Mutating an antibody Fv against a DUF4280 domain-containing protein

The target is a DUF4280 domain-containing protein, or possibly one domain of it: MPGLILHFGASVMCAHPPGLVTLPAPVQQKVLVGMQPVATALDTWLVSGCALTSSGGPFCATVQWQMFSTKVLAGGQPVVLQPSPPPGTGVGTGVSAPGPPMVQMMQIKVRGV

The starting Fv has a heavy chain (HC) and a light chain (LC), each numbered sequentially: VH: DVQLQESGPSLVKPSQTLSLTCSVTGDSITRSLWSWIRKFPGNRLEYMGYVSPDGKTLYNPSLKSRISITRDTSKNQYYLDLNSVTTEDTATYYCANLDQGYWGQGTLVTVSA VL: DIVLTQSPATLSVTPGNSVSLSCRASQSVGTLLHWYQQKSHESPRLLIKAAKFRFSGIPSRFSGSGSGTDFTLSINSVETEDFGMYFCQQQQYLPYTFGGGTKLEIK

Co-folded model of the target and the binder:
Amino acid sequence: MPGLILHFGASVMCAHPPGLVTLPAPVQQKVLVGMQPVATALDTWLVSGCALTSSGGPFCATVQWQMFSTKVLAGGQPVVLQPSPPPGTGVGTGVSAPGPPMVQMMQIKVRGV
Amino acid sequence: DVQLQESGPSLVKPSQTLSLTCSVTGDSITRSLWSWIRKFPGNRLEYMGYVSPDGKTLYNPSLKSRISITRDTSKNQYYLDLNSVTTEDTATYYCANLDQGYWGQGTLVTVSA
Amino acid sequence: DIVLTQSPATLSVTPGNSVSLSCRASQSVGTLLHWYQQKSHESPRLLIKAAKFRFSGIPSRFSGSGSGTDFTLSINSVETEDFGMYFCQQQQYLPYTFGGGTKLEIK
Repeated sequence: MPGLILHFGASVMCAHPPGLVTLPAPVQQKVLVGMQPVATALDTWLVSGCALTSSGGPFCATVQWQMFSTKVLAGGQPVVLQPSPPPGTGVGTGVSAPGPPMVQMMQIKVRGV
Repeated sequence: DVQLQESGPSLVKPSQTLSLTCSVTGDSITRSLWSWIRKFPGNRLEYMGYVSPDGKTLYNPSLKSRISITRDTSKNQYYLDLNSVTTEDTATYYCANLDQGYWGQGTLVTVSA
Repeated sequence: DIVLTQSPATLSVTPGNSVSLSCRASQSVGTLLHWYQQKSHESPRLLIKAAKFRFSGIPSRFSGSGSGTDFTLSINSVETEDFGMYFCQQQQYLPYTFGGGTKLEIK
């Protein structure tokens, strides 16, 4: 199934607003889409500001994406795809009630399979 | 290029506070989750806790009243304090960035009268 | 806490043969199960991230599979440098937990 290639700098919110999901250190920086490094299976996406932090219990620490290209690699790893239309196919980690993060803004021209 | 190095005393007396430093080079500690893990005699690994990019901490509930993880971003260091130690806290202590696979060399701390 | 049970505890193998190591979780961890190697006097080394993705610099003879509660690390044609301890670690629920390890040793 084709999907949009996810990248560094995409605007992503965790399942518990206002939690912000970012990719601060892309594993590979040579393959780009829209001048931004393409995200791959080895990338770690971090969450800050997850609303569950106010509960005193576990809160989202990272996001694990679940949709990857079967054909397109970057740095030897499958690239992360986002379905179009939403919702995305990720899960917040480190939390007892995980849910999908929401991609709010990303490039919309380049797809992979 | 990322390196982590634990430092601190190798011998601590019961009831004292075990204090360790992790010095990080090659990356900023504000860009990832930074963890402490310990390995007991007999090869059992225990996750102790982390400090996040925004300075928030999360601790293993088994250690909750005794553990403190802090950081000094100007020195690019983060720290472990474990209070009220007993001989059961004898272990090799590692600092780590689990998501990117970086570990320090480990430092053995023996708790003995 | 999620308990990860690794089996066998010790695995003796002649170099050149293939092996599989098991990790079973007490409840589903999705795909958030990682595999580490630790040789004597060394730090743990990440081999497989998220059940199946081989980490940078890891030889292709290592592969991972599984999801939910049952996970397998496979080493195709074991080499002498592969002997040591292997641990699984789950990252879905805090606190993160490690398995008890499998010792891979020369037969």

All structures here are models, and every statement about binding is a prediction drawn from them rather than a measurement.

The first round puts tyrosine in place of HC Leu33 and leucine in place of HC Asp99. The original residues rest against target Leu46 and Thr44, respectively. The pair is predicted to weaken binding greatly, so the starting design remains the incumbent. The variant cannot be placed reliably on the target. The bulky ring or the loss of the aspartate could be responsible.

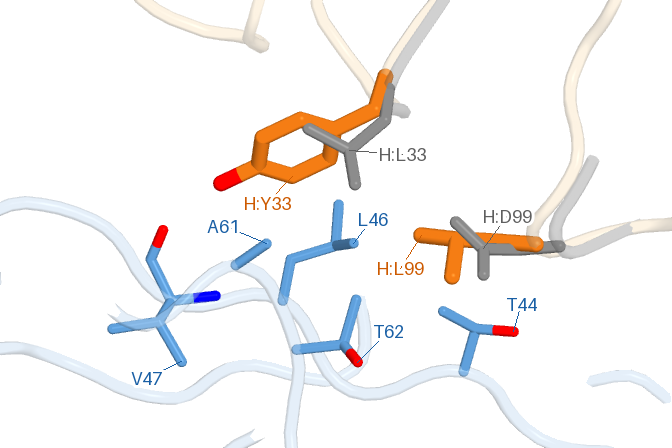
Tyrosine at HC 33 and leucine at HC 99 are overlaid on the earlier pose near target Thr44, Leu46 and Ala61, with old side chains gray, new ones orange and target residues blue. The close-ups each come from a single predicted structure, whose polar contacts are dashed; the discussion ignores those that don't recur across predictions.

The second round places glutamate at both HC Leu33, which contacts target Leu46, and HC Asp54, which grazes target Ser48 and Gly49. The calculation strongly disfavors this variant and finds no dependable pose. A charge beside the nonpolar target Leu46 is a plausible cause, although the two mutations are not separated.

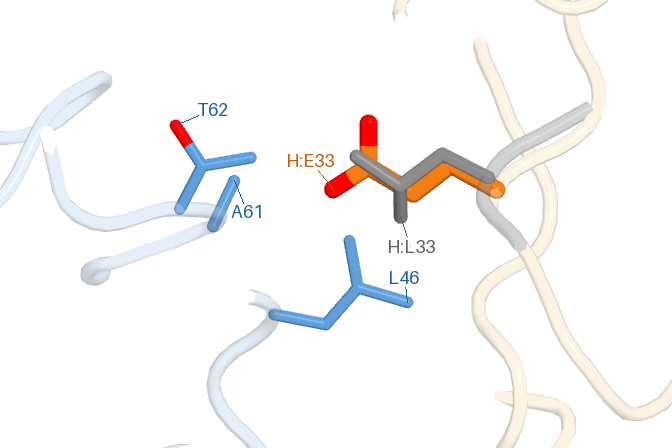
Glutamate at HC 33 is overlaid on the earlier pose near target Leu46, Ala61 and Thr62.

Next comes isoleucine alone in place of HC Leu33, the neighbor of target Leu46. It is predicted to be tolerated, without advantage, and is not kept. Isoleucine holds that contact and also reaches target Ala61, suggesting that the site accepts either shape of medium aliphatic side chain.

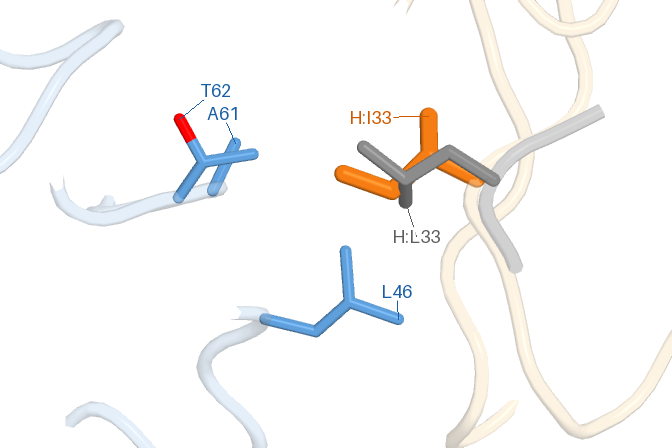
Isoleucine at HC 33 is shown with target Leu46, Ala61 and Thr62.

Round four tries isoleucine in place of HC Pro53, a CDR-H2 residue that also lies against target Leu46. This variant is a better predicted binder and becomes the incumbent. Isoleucine extends along target Leu46, Val47 and Ser48, probably helping by covering more of the strand than the compact proline can. Elsewhere, HC Lys56 meets target Phe59, while LC Gln92 loses its hydrogen bond to the backbone of target Gly92.

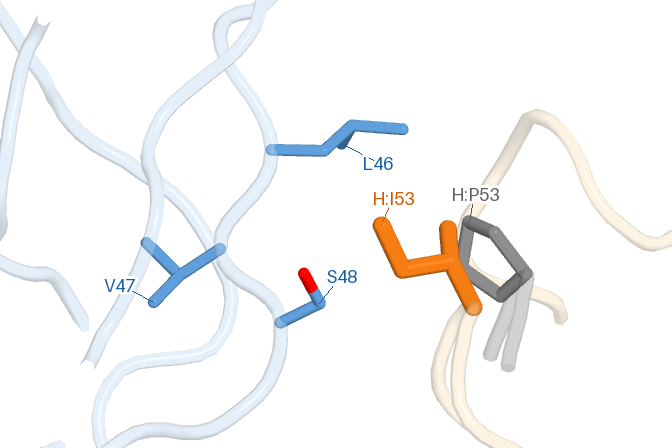
Isoleucine at HC 53 is shown with target Leu46, Val47 and Ser48.

In round five, tyrosine takes the place of LC Phe55, which leans on target Leu42. Predicted binding is essentially unchanged, and phenylalanine stays. The new ring makes the same contact, so the hydroxyl appears to add little.

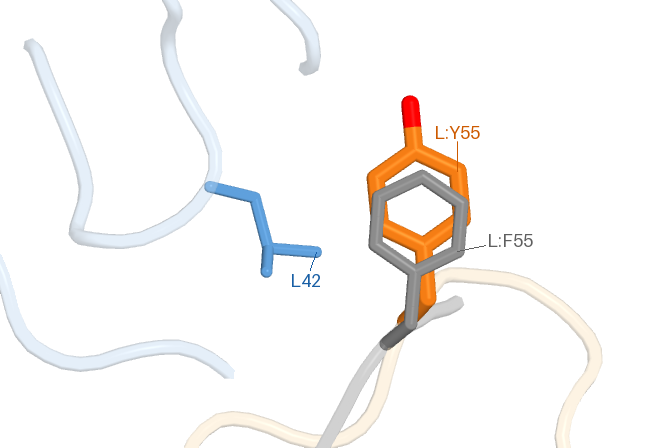
Tyrosine at LC 55 is shown with target Leu42.

Round six combines aspartate in place of HC Arg31 with asparagine in place of LC Ser56. The arginine hydrogen-bonds to the backbone of target Pro24, and the serine skims target Val27 and Leu42. The calculation has no clear preference, so the incumbent stands. The hydrogen bond disappears and both new residues make only glancing contacts, which suggests that these positions are peripheral.

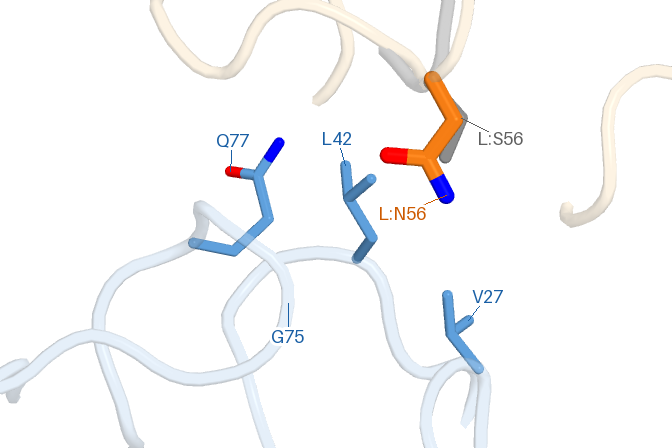
Asparagine at LC 56 is shown with target Val27, Leu42, Gly75 and Gln77.

Round seven puts threonine in place of LC Leu32, which presses against target Gln64 and Thr93. The mutation is predicted to strengthen binding and is carried forward. Threonine itself hardly reaches those residues. However, LC Gln92 regains its bond to target Gly92 and LC Tyr93 meets target Pro98, while contacts with target Val47 and Pro58 are lost. A smaller side chain may let the neighboring CDR-L3 loop settle more closely.

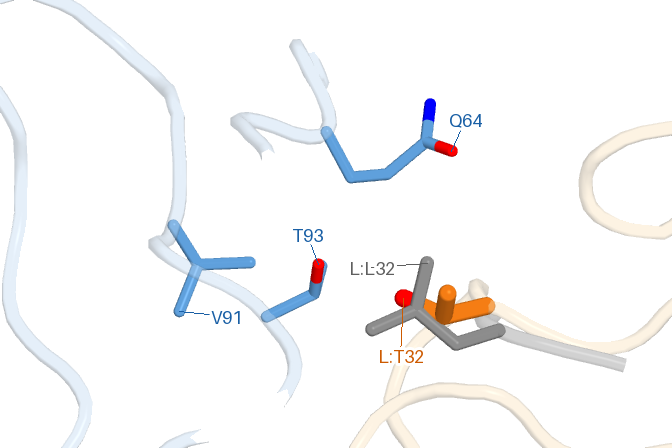
Threonine at LC 32 is shown with target Gln64, Val91 and Thr93.

Round eight tests histidine in place of LC Ala50, which only brushes target Gln64. The variant is predicted to bind more weakly and is dropped. Yet histidine packs against target Gln64 and hydrogen-bonds to it, and LC Thr31 and LC Thr32 bond to it too. These contacts do not explain the result, though burying polar groups may cost more than the new bonds repay.

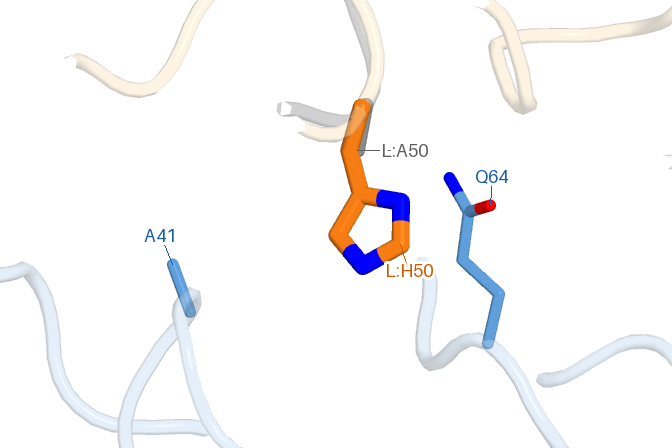
Histidine at LC 50 is shown with target Ala41 and Gln64.

In round nine, methionine replaces LC Ser56, now just within reach of target Leu42. The mutation is predicted to be neutral and is not retained. Methionine finds target Val27, but this contact at the rim seems to be worth little.

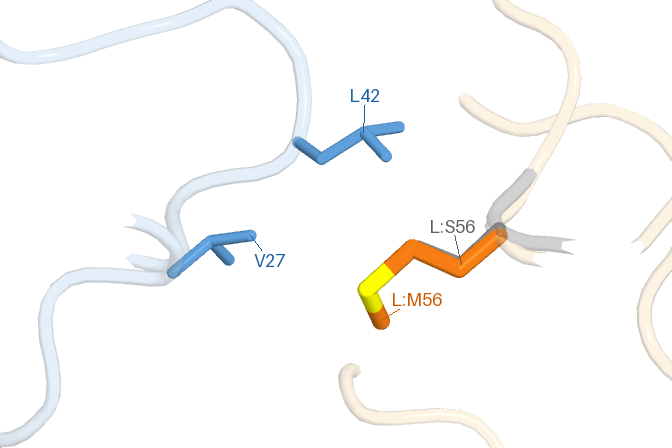
Methionine at LC 56 is shown with target Val27 and Leu42.

Round ten puts asparagine in place of LC Lys49. This framework lysine lies against target Leu42 and hydrogen-bonds both to its backbone and to target Thr44. The mutation is predicted to be severely damaging. No trustworthy pose emerges, perhaps because the short, neutral amide cannot reach the same partners.

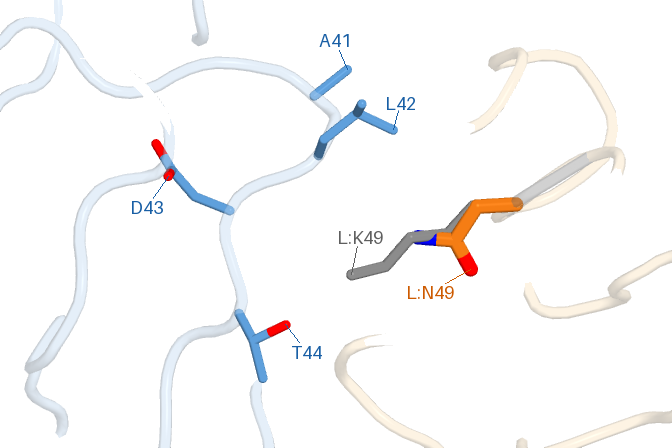
Asparagine at LC 49 is overlaid on the earlier pose near target Leu42, Asp43 and Thr44.

Proline is then tried in place of LC Lys49, with its bonds to target Leu42 and Thr44. The result is a far poorer predicted binder whose placement is uncertain. Proline has no hydrogen bond donor and may also distort the framework.

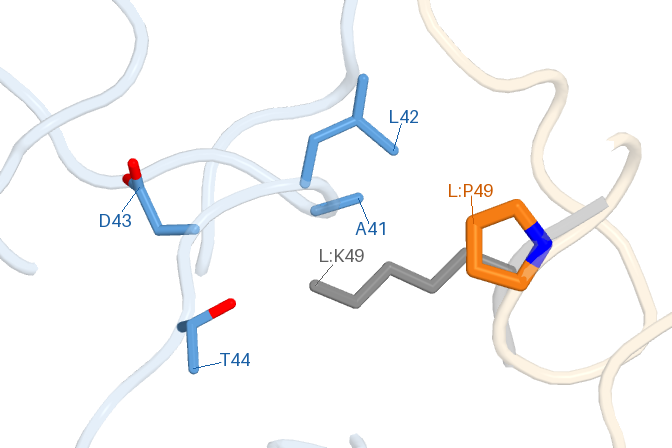
Proline at LC 49 is overlaid on the earlier pose near target Leu42, Asp43 and Thr44.

Round twelve offers the same target residues arginine in place of LC Lys49. This too is strongly disfavored, with no reliable pose, and lysine stays. Positive charge alone is evidently insufficient. Together, the three replacements suggest a site fitted to the reach and compact ammonium tip of lysine.

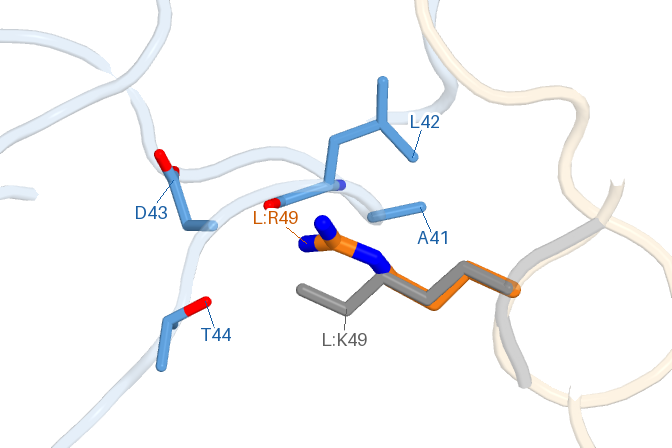
Arginine at LC 49 is overlaid on the earlier pose near target Leu42, Asp43 and Thr44.

Round thirteen pairs tyrosine in place of LC Phe53 with glutamate in place of LC Gln92. The phenylalanine nestles among target Ala41, Phe68 and Pro78. The glutamine bonds to the backbone of target Gly92 and, through its own backbone, to target Gly94. Binding is predicted to be much weaker. Tyrosine keeps the ring contacts, but glutamate loses both bonds, and nearby packing on target Gly94 and Pro98 lapses, despite gains elsewhere. A carboxylate cannot donate a hydrogen bond as an amide does, which may contribute.

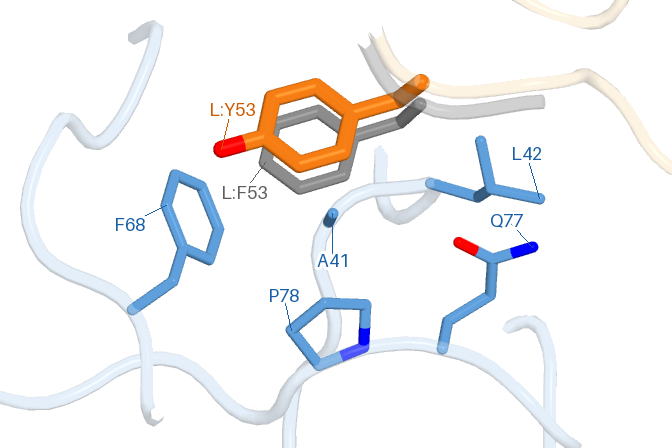
Tyrosine at LC 53 is shown with target Ala41, Phe68 and Pro78.

Round fourteen isolates tyrosine in place of LC Phe53, against target Ala41, Phe68 and Pro78. Even alone, it is predicted to be highly damaging. The pose shifts, tyrosine has no stable partner, and HC Arg31 loses its bond to target Pro24. The nonpolar patch may accommodate a hydroxyl poorly, so the previous result cannot be assigned simply to glutamate.

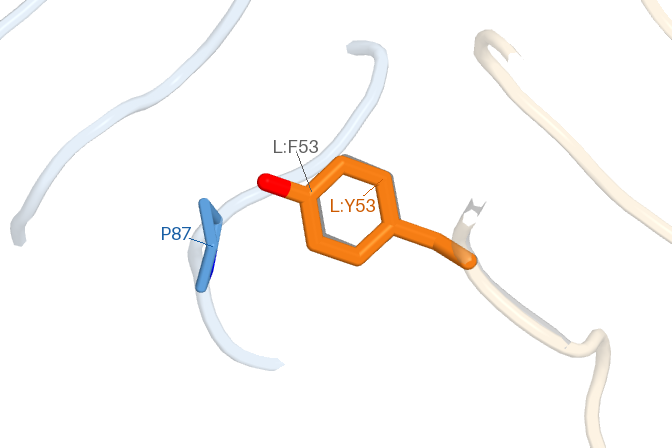
Tyrosine at LC 53 is shown with target Pro87, with the old binder overlaid on the new pose.

Round fifteen introduces asparagine in place of HC Ser32, which grazes target Leu46, and leucine in place of LC Gln92, the partner of target Gly92 and Gly94. The calculation disfavors the pair. Asparagine remains marginal, while leucine keeps the backbone bond to target Gly94 and trades the other for packing on target Thr93 and Pro98. That trade may be costly, even though LC Thr31 gains bonds to target Gln64.

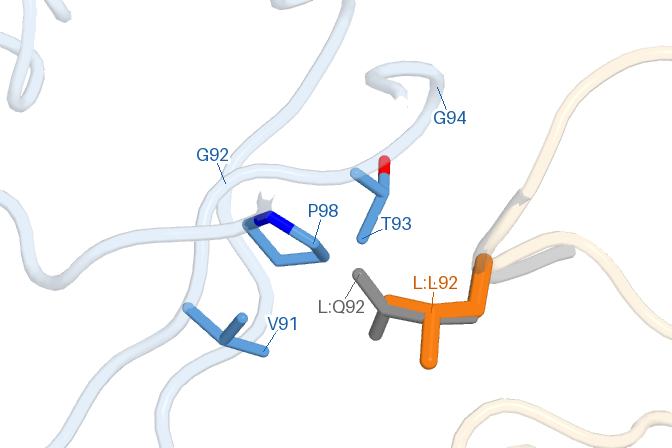
Leucine at LC 92 is shown with target Gly92, Thr93, Gly94 and Pro98.

Round sixteen combines isoleucine in place of HC Leu33, which now rests on target Ala61, with tyrosine in place of LC Gly30, which has no consistent contact. The variant is predicted to bind more tightly and becomes the incumbent. Isoleucine spans target Leu46 and Ala61, and tyrosine covers target Val91 and Pro98. LC Thr31 also bonds to target Gln66, and LC Gln92 packs against target Thr93. Since isoleucine was neutral earlier, the new ring may be the larger contributor, but it is never tested alone.

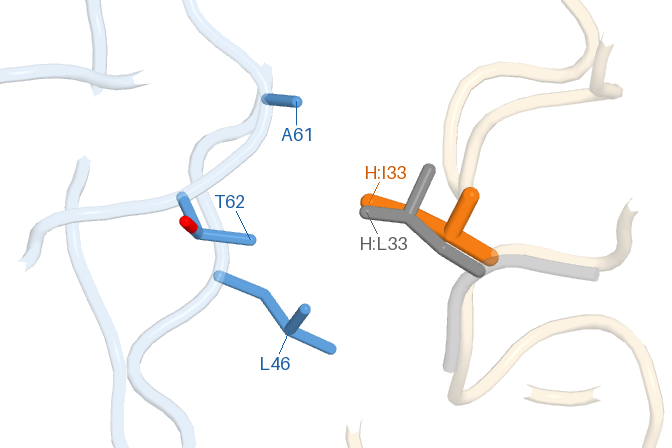
Isoleucine at HC 33 is shown with target Leu46, Ala61 and Thr62.

Round seventeen tests leucine alone in place of LC Gln92, which touches target Thr93 and bonds to target Gly92 and Gly94. It is predicted to weaken binding, so glutamine stays. Leucine preserves the contacts with target Thr93 and Gly94 and adds target Pro98, but loses the bond to target Gly92. The extra packing apparently does not replace that hydrogen bond.

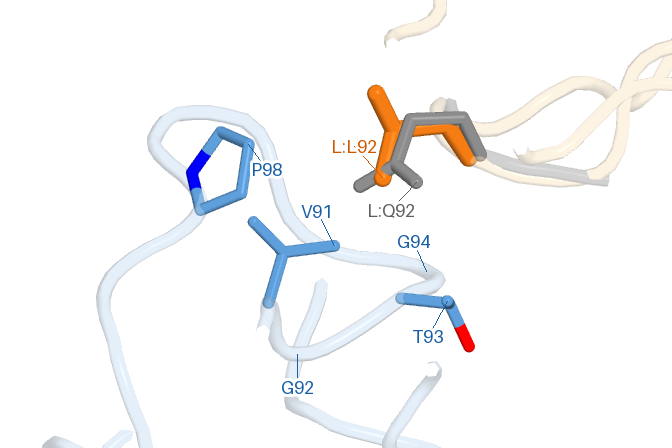
Leucine at LC 92 is shown with target Gly92, Thr93, Gly94 and Pro98.

The best design carries HC Ile33, HC Ile53, LC Tyr30 and LC Thr32. It has a confidently modeled interface and is a far better predicted binder than the start: VH: DVQLQESGPSLVKPSQTLSLTCSVTGDSITRSIWSWIRKFPGNRLEYMGYVSIDGKTLYNPSLKSRISITRDTSKNQYYLDLNSVTTEDTATYYCANLDQGYWGQGTLVTVSA VL: DIVLTQSPATLSVTPGNSVSLSCRASQSVYTTLHWYQQKSHESPRLLIKAAKFRFSGIPSRFSGSGSGTDFTLSINSVETEDFGMYFCQQQQYLPYTFGGGTKLEIK

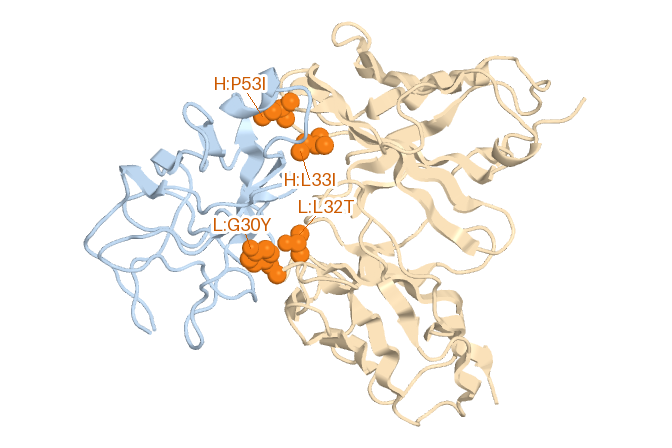
The whole complex is shown with the target pale blue, the binder pale orange and the mutated side chains as orange spheres.

Against this target, the predictions favor aliphatic side chains on the strand surface around target Leu46 and Ala61: isoleucine at HC 53, and leucine or isoleucine at HC 33. They favor lysine at LC 49 for target Leu42 and Thr44, phenylalanine at LC 53 for the patch around target Phe68, and glutamine at LC 92 for the backbone of target Gly92. Threonine is preferred to leucine at LC 32, and an aromatic ring at LC 30 probably helps over target Val91 and Pro98.

The predictions argue against replacing LC Lys49, adding a hydroxyl to LC Phe53, putting histidine at LC 50 or giving up the amide of LC Gln92. Tyrosine and glutamate at HC 33 are also suspect, though tested only in pairs. HC 31, LC 55 and LC 56 appear more permissive, but the mutations tried there bring no predicted gain.